A binder for this PROP1-like PPR domain-containing protein from Phaseoleae faces a problem of mixed chemistry. The site is a largely nonpolar surface formed by two helices and the loop between them, yet it also holds charged side chains and exposed backbone groups, which are costly to take out of water. The effects on binding described here are predictions from computed structures, and none of these binders has been made or tested.

The target sequence, possibly a single domain of the protein: MQVGVALDIVEKMCEAGFTLSTEVLQYILQICEESYEYVLVHQIYSIICHYHLELNGEICRCLVHFFVRMKDFEGAFRMIADLEDMNFKPTTNMYNAIMAGYFREKNISGVLRVLKKMRGANVKPDSQTFSYLIRNCEKEEDIMKVA

The starting minibinder, 76 residues long: MDEELERRFEELLRDLRDPEKAARVFRRLLREARERGRGAFDRLIEKIVVKLIVLVVYGVDPELVREFVDVIIEAR

Backbone model:
Amino acid sequence: MQVGVALDIVEKMCEAGFTLSTEVLQYILQICEESYEYVLVHQIYSIICHYHLELNGEICRCLVHFFVRMKDFEGAFRMIADLEDMNFKPTTNMYNAIMAGYFREKNISGVLRVLKKMRGANVKPDSQTFSYLIRNCEKEEDIMKVA
Amino acid sequence: MDEELERRFEELLRDLRDPEKAARVFRRLLREARERGRGAFDRLIEKIVVKLIVLVVYGVDPELVREFVDVIIEAR
């Protein structure tokens, strides 16, 4: 309910020079997810980038998930590009989260875009990645293969 | 040792009827943590921040929590 106030407090501490741990960031993200406050992803990411807060794989996966729940796919890709610029290797789980979002939107070109990005970044698909591709292909065959 | 300081903070949270008294008790707690070393202070701060976030999220008066944050910044 007051998650935005919690973020204001976090920002105030960062301004004062405190370095906040990944534990604090993970807890804030957990609260946002439980309260469905995905829109706060923009404020959270802004704080992380401005104050150079430490990231880990779980935090990055959560942030991507939030961008996707907001249907802000361009924001999710922008975040991945930012991570690559910081020499943080994007993970298969991050790409899978974007792919899952495109799949829910029935956006096949988006799914293929994610695959192209994964290949270009030399990030290997896993069994979850393939499950989205297989289910997507089966739907296309049912609809598109009338030809 | 770190658990003692954390317990004292939790006890403080159970008796917040007088915010100014709570702030004084909190300042003393942080001073004692600093006297035990920078490591003890930093570890206590991490535990406290999580608890303050929980308090704000679940409806505790934000101004009380902001007061505690001001004390933390001051004690740094």

The binder meets the site mainly through its third and fourth helices. Each variant is compared with the working design, the best one so far, and its swaps are carried forward only where stated.

## Variant 1: V69S

With V69S, in helix 4, the design is predicted to bind more weakly. Valine lightly brushes target I9, K12 and M13, and serine still grazes I9 and M13. A hydroxyl probably suits these nonpolar neighbours less well, even where contact is light.

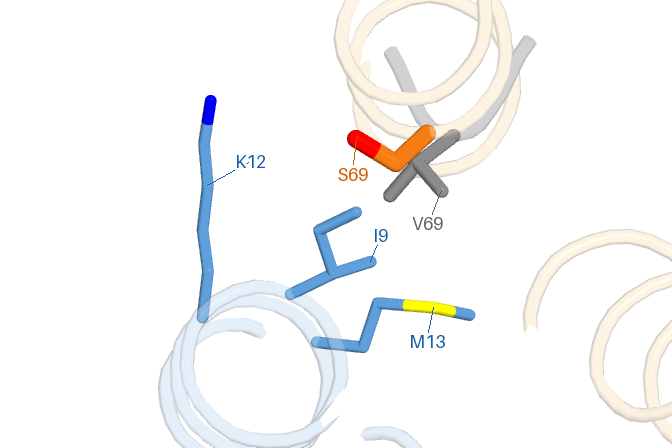
V69S near target I9, K12 and M13, with the old side chain gray, the new one orange and target residues blue. Throughout, dashed lines are the polar contacts of just the one model drawn; a bond that most other predictions lack is treated as absent in the text.

## Variant 2: I45Y, V56I, G59L

Together, I45Y, V56I and G59L are predicted to impair binding severely. Beforehand, I45 in helix 3 rests on target F18, V56 meets target V5 and makes a backbone hydrogen bond to Q2, and the loop residue G59 skims target Q2. The variant cannot be placed reliably on the target, and no single swap can be blamed.

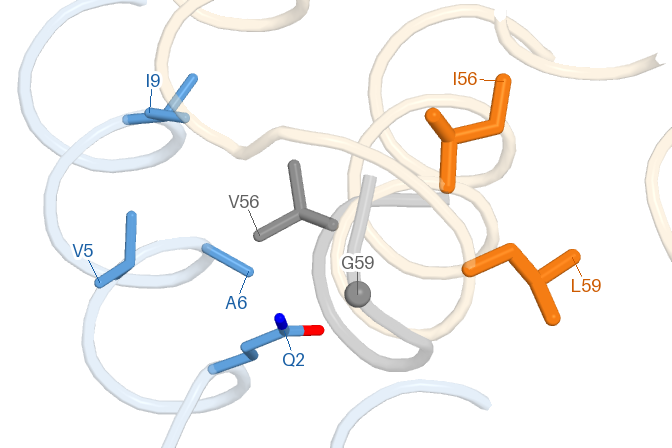
V56I and G59L with target Q2, V5, A6 and I9.

## Variant 3: R66W

R66W, in helix 4, leaves predicted binding about the same. Arginine only grazes target V5 and K12, whereas tryptophan lies against D8, I9 and K12. However, binder P62 and V65 lose their contacts with target V5 and I9, so the ring may simply trade one patch of contact for another.

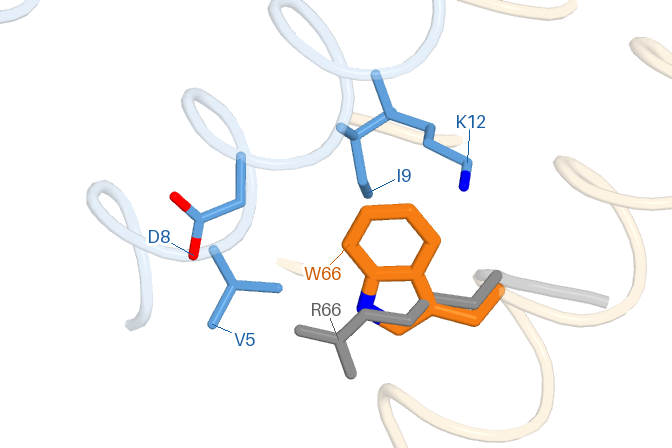
R66W with target V5, D8, I9 and K12.

## Variant 4: E46N

The modelled interface improves with E46N, in helix 3. Glutamate holds a negative charge close to target E23. Neutral asparagine instead settles against target L20 and S21 and forms hydrogen bonds with S21, including its backbone. Relief of repulsion and the new polar bonds probably both help. E46N joins the working design.

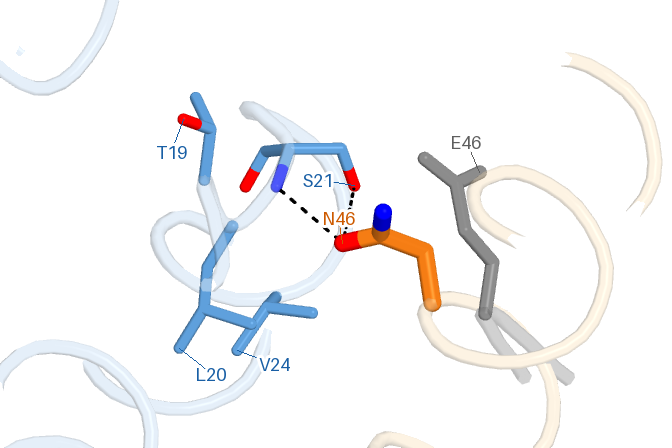
E46N with target T19, L20, S21 and V24.

## Variant 5: I72Y

After I72Y, in helix 4, the modelled interface deteriorates sharply. Isoleucine sits against target F18, but the tyrosine variant has no dependable bound arrangement. The larger ring may not fit here, though there are no new contacts to confirm this.

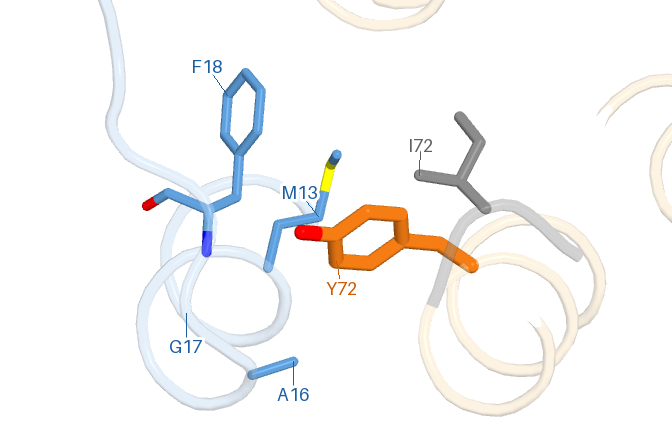
I72Y with target M13, A16, G17 and F18.

## Variant 6: G59D, V65K, R76E

The variant carrying G59D, V65K and R76E is predicted to bind far more weakly. In the working design, G59 has no lasting target contact, V65 in helix 4 touches target I9, and the terminal R76 covers target G17 and F18. Placing a charge beside I9 or reversing the terminal charge could each be costly, but the variant's position is too uncertain to tell.

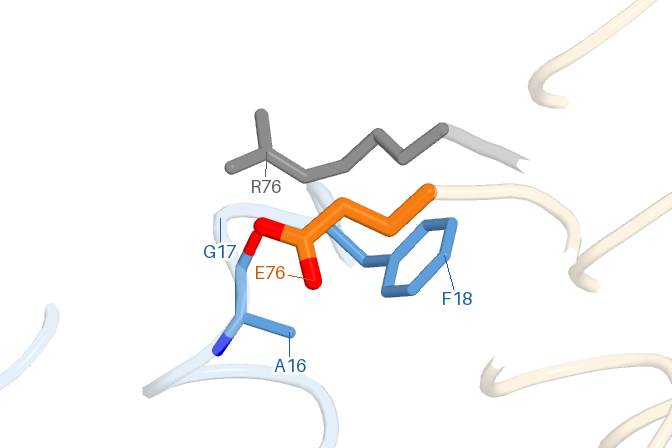
R76E with target A16, G17 and F18.

## Variant 7: F41S

F41S, in helix 3, is predicted to impair binding. Phenylalanine leans on target F18, while serine makes no stable contact. Binder I73 now reaches F18, but apparently cannot make up for the missing aromatic ring.

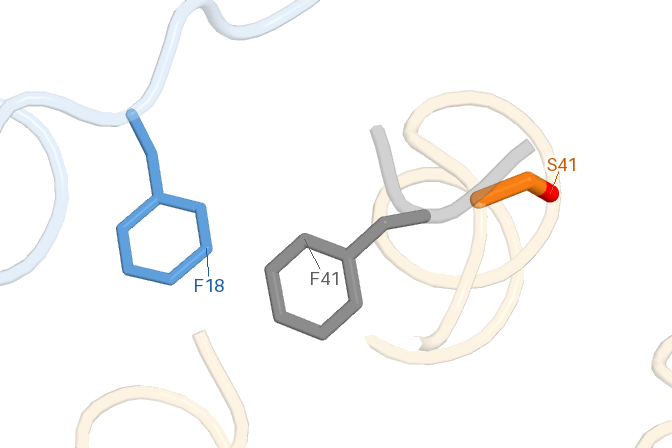
F41S with target F18.

## Variant 8: V49I, I53F, R76N

Combining V49I, I53F and R76N makes little difference to predicted binding. In helix 3, I49 keeps target M13 and exchanges V24 for L20, while F53 gains target L7, V10 and I31 but gives up Y27. N76 stays on target F18 and hydrogen-bonds to the A16 backbone. Binder N46 loses its snug fit against target L20 and S21, so gains and losses may cancel.

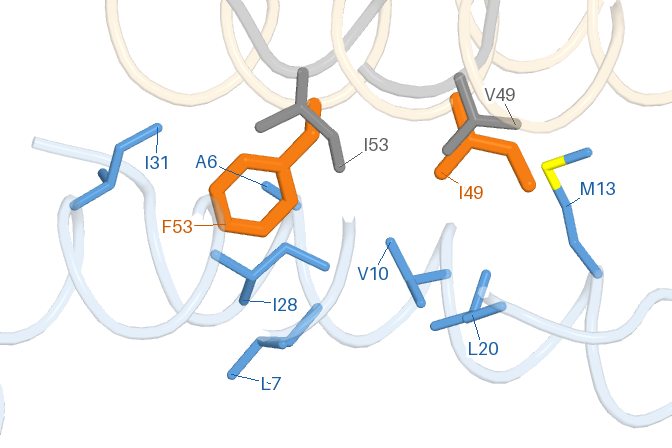
I53F and V49I with target A6, L7, V10, M13, L20, I28 and I31.

## Variant 9: I73A

With I73A, in helix 4, the modelled interface deteriorates. Isoleucine lies against target K12 and A16, whereas alanine only skims A16 and F18. A methyl group seems too short to cover this patch, and new contacts from binder V56 and V69 do not compensate.

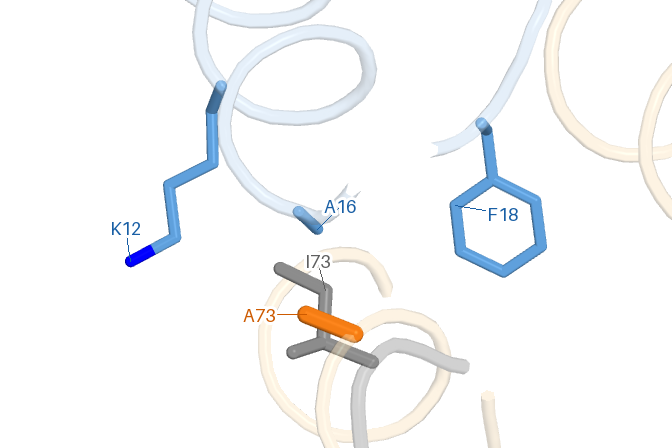
I73A with target K12, A16 and F18.

## Variant 10: R76M

The R76M variant is predicted to bind more weakly. Methionine covers target G17 and F18 just as arginine does, so the local contacts do not explain the result. The lost charge may matter, as may shifts elsewhere, where binder N46 leaves target L20 and V49 leaves target V24.

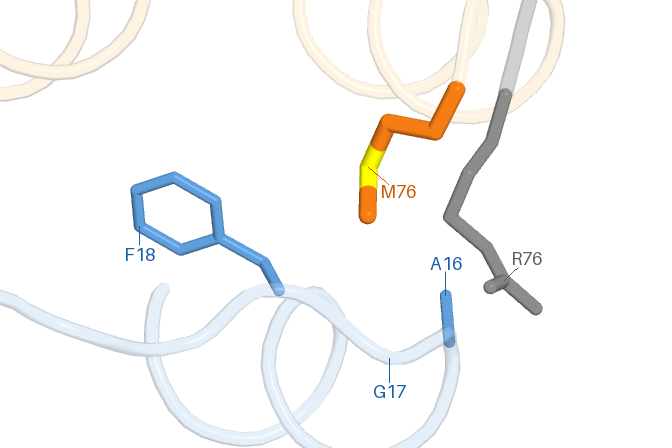
R76M with target A16, G17 and F18.

## Variant 11: V49L

Predicted binding is essentially unchanged by V49L. Leucine touches target M13 and V24, as valine does. This nonpolar spot appears to have room for an extra carbon without rewarding it.

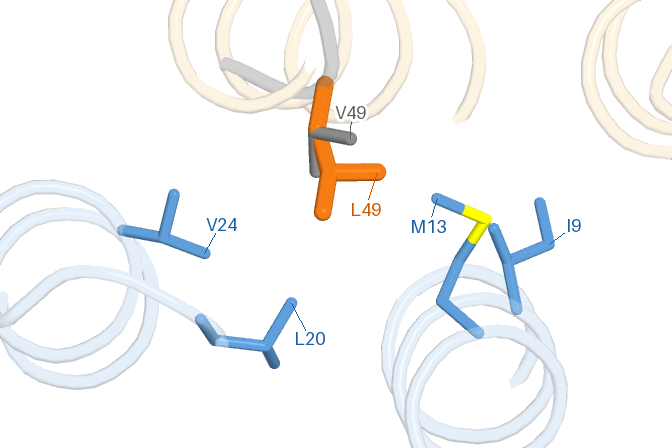
V49L with target I9, M13, L20 and V24.

## Variant 12: I53M

With I53M, the modelled interface holds steady. Methionine keeps isoleucine's contacts with target A6, Y27 and I28 and adds V24. The space between the target helices seems to accept more than one hydrophobic shape.

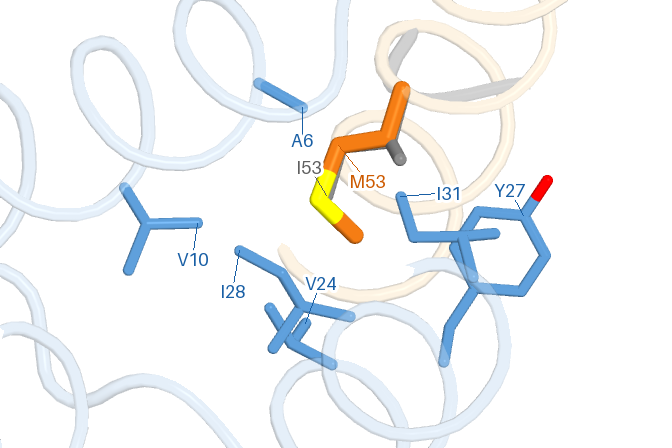
I53M with target A6, V10, V24, Y27, I28 and I31.

## Variant 13: I53M, I72V, R76Y

I53M, I72V and R76Y together are predicted to impair binding greatly. M53 retains target A6, Y27 and I28 and adds V10, V72 still meets target F18, and Y76 covers target G17 and F18 while hydrogen-bonding to the G17 backbone. These contacts do not account for the drop. Because I53M alone is neutral, suspicion falls on the other swaps or on the combination.

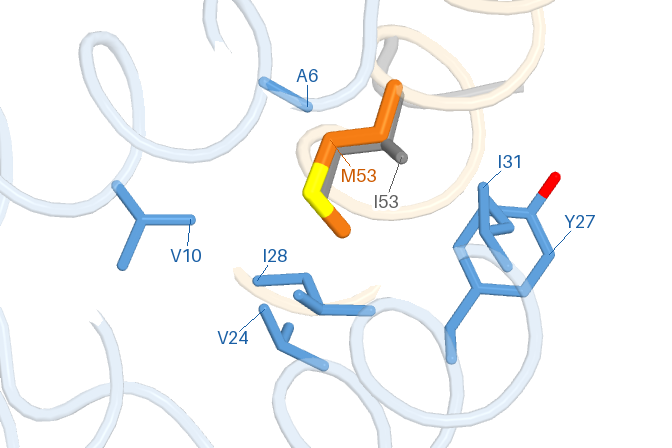
I53M with target A6, V10, V24, Y27, I28 and I31.

## Variant 14: Y58R

With Y58R, in helix 3, the design is predicted to bind more tightly. Neither side chain keeps a consistent contact with the target, so any explanation is tentative, such as an effect on the binder's own helix or overall charge. Y58R joins E46N in the working design.

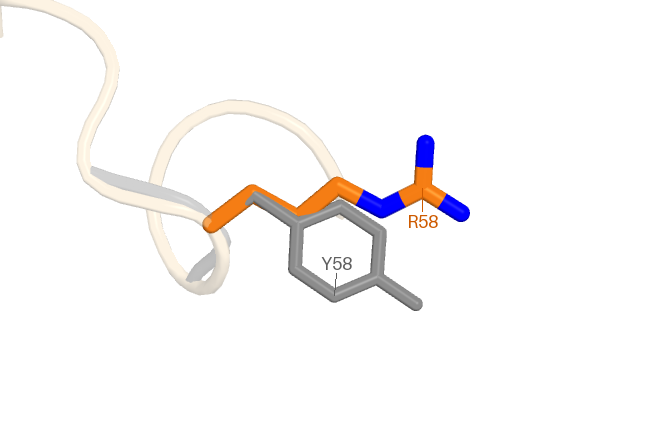
Y58R, with no target residue near enough to be drawn.

## Variant 15: V50R, V56L, R76T

The modelled interface deteriorates under V50R, V56L and R76T. V50, in helix 3, rests against target E23 and V24, but arginine merely brushes V24 and Y27. L56 keeps target V5 and trades Q2 for A6. T76 loses the hydrogen bond to the target G17 backbone and only grazes A16 and F18, and a salt bridge between binder K47 and target E23 disappears. Looser contact at 50 and 76 is a plausible cause, though neither swap is isolated.

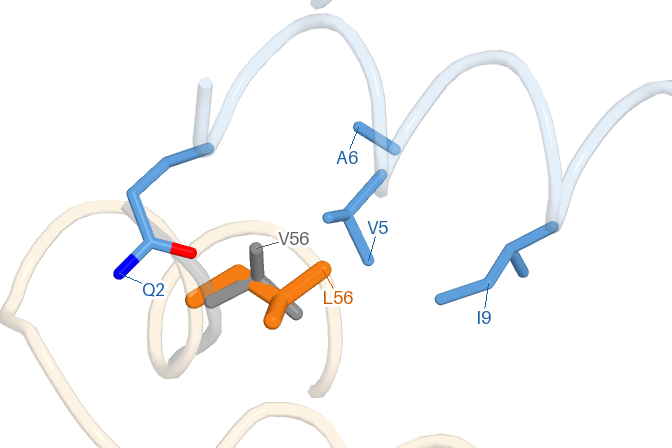
V56L with target Q2, V5, A6 and I9.

## Variant 16: V49L, V50I, I53L

Together, V49L, V50I and I53L are predicted to improve binding. L49 keeps target M13 and V24, I50 keeps target E23 and V24, and L53 adds target I9 and V10 to A6, Y27 and I28. Binder V56 gains target A6 and I72 gains target M13, although K47 loses its salt bridge to target E23. A better overall nonpolar fit is the likely reason, but no swap can take sole credit. All three enter the working design.

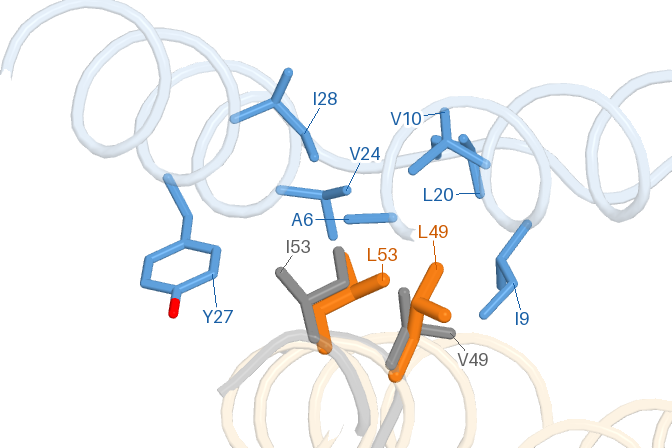
I53L and V49L with target A6, I9, V10, L20, V24, Y27 and I28.

## Variant 17: L53T

The L53T variant is predicted to bind much more weakly. Leucine spans target A6, I9, V10, Y27 and I28, while threonine reaches only Y27, and binder L49 loses target V24 as well. The shorter, more polar side chain probably leaves the groove between the target helices underfilled.

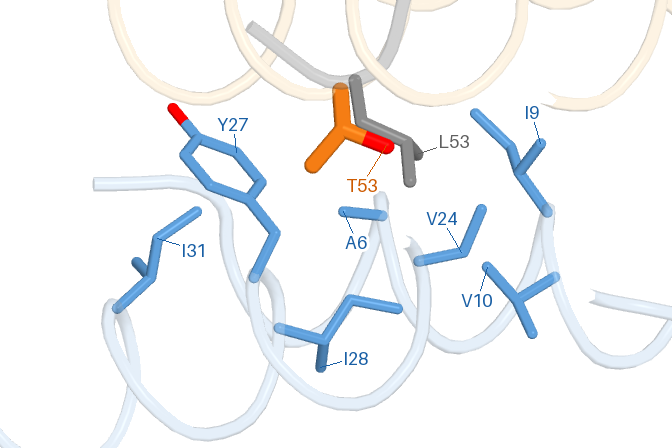
L53T with target A6, I9, V10, V24, Y27, I28 and I31.

## The final design and what the target favors

The best design is variant 16, which carries E46N, V49L, V50I, I53L and Y58R. It is predicted to bind far more tightly than the start, and its interface is modelled with confidence.

Its sequence: MDEELERRFEELLRDLRDPEKAARVFRRLLREARERGRGAFDRLINKILIKLLVLVVRGVDPELVREFVDVIIEAR

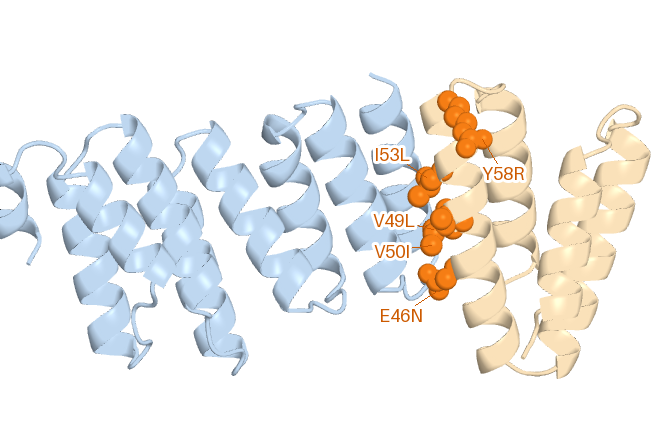
The whole final complex, with the target pale blue, the binder pale orange and side chains that differ from the start as orange spheres.

The predictions favor a sizeable hydrophobic side chain at binder position 53, bridging the target helices, with aliphatic support from 49 and 50 over target M13 and V24. L49, I50 and L53 are the best combination tried. Binder V54, V56 and V57 extend this surface to target Y27, V5, A6 and I31. At binder position 46, a neutral amide that hydrogen-bonds to target S21 is preferred to an acid near target E23.

Around target F18 and A16, the predictions favor keeping the binder's nonpolar cluster of F41, I45, I72 and I73, with R76 at the target loop and D70 paired with target K12 nearby. Arginine is also favored at binder position 58, for reasons the contacts do not reveal. The swaps to avoid are small polar residues at binder positions 41, 53 and 69, alanine at 73, a bulky tyrosine at 72 and methionine at 76.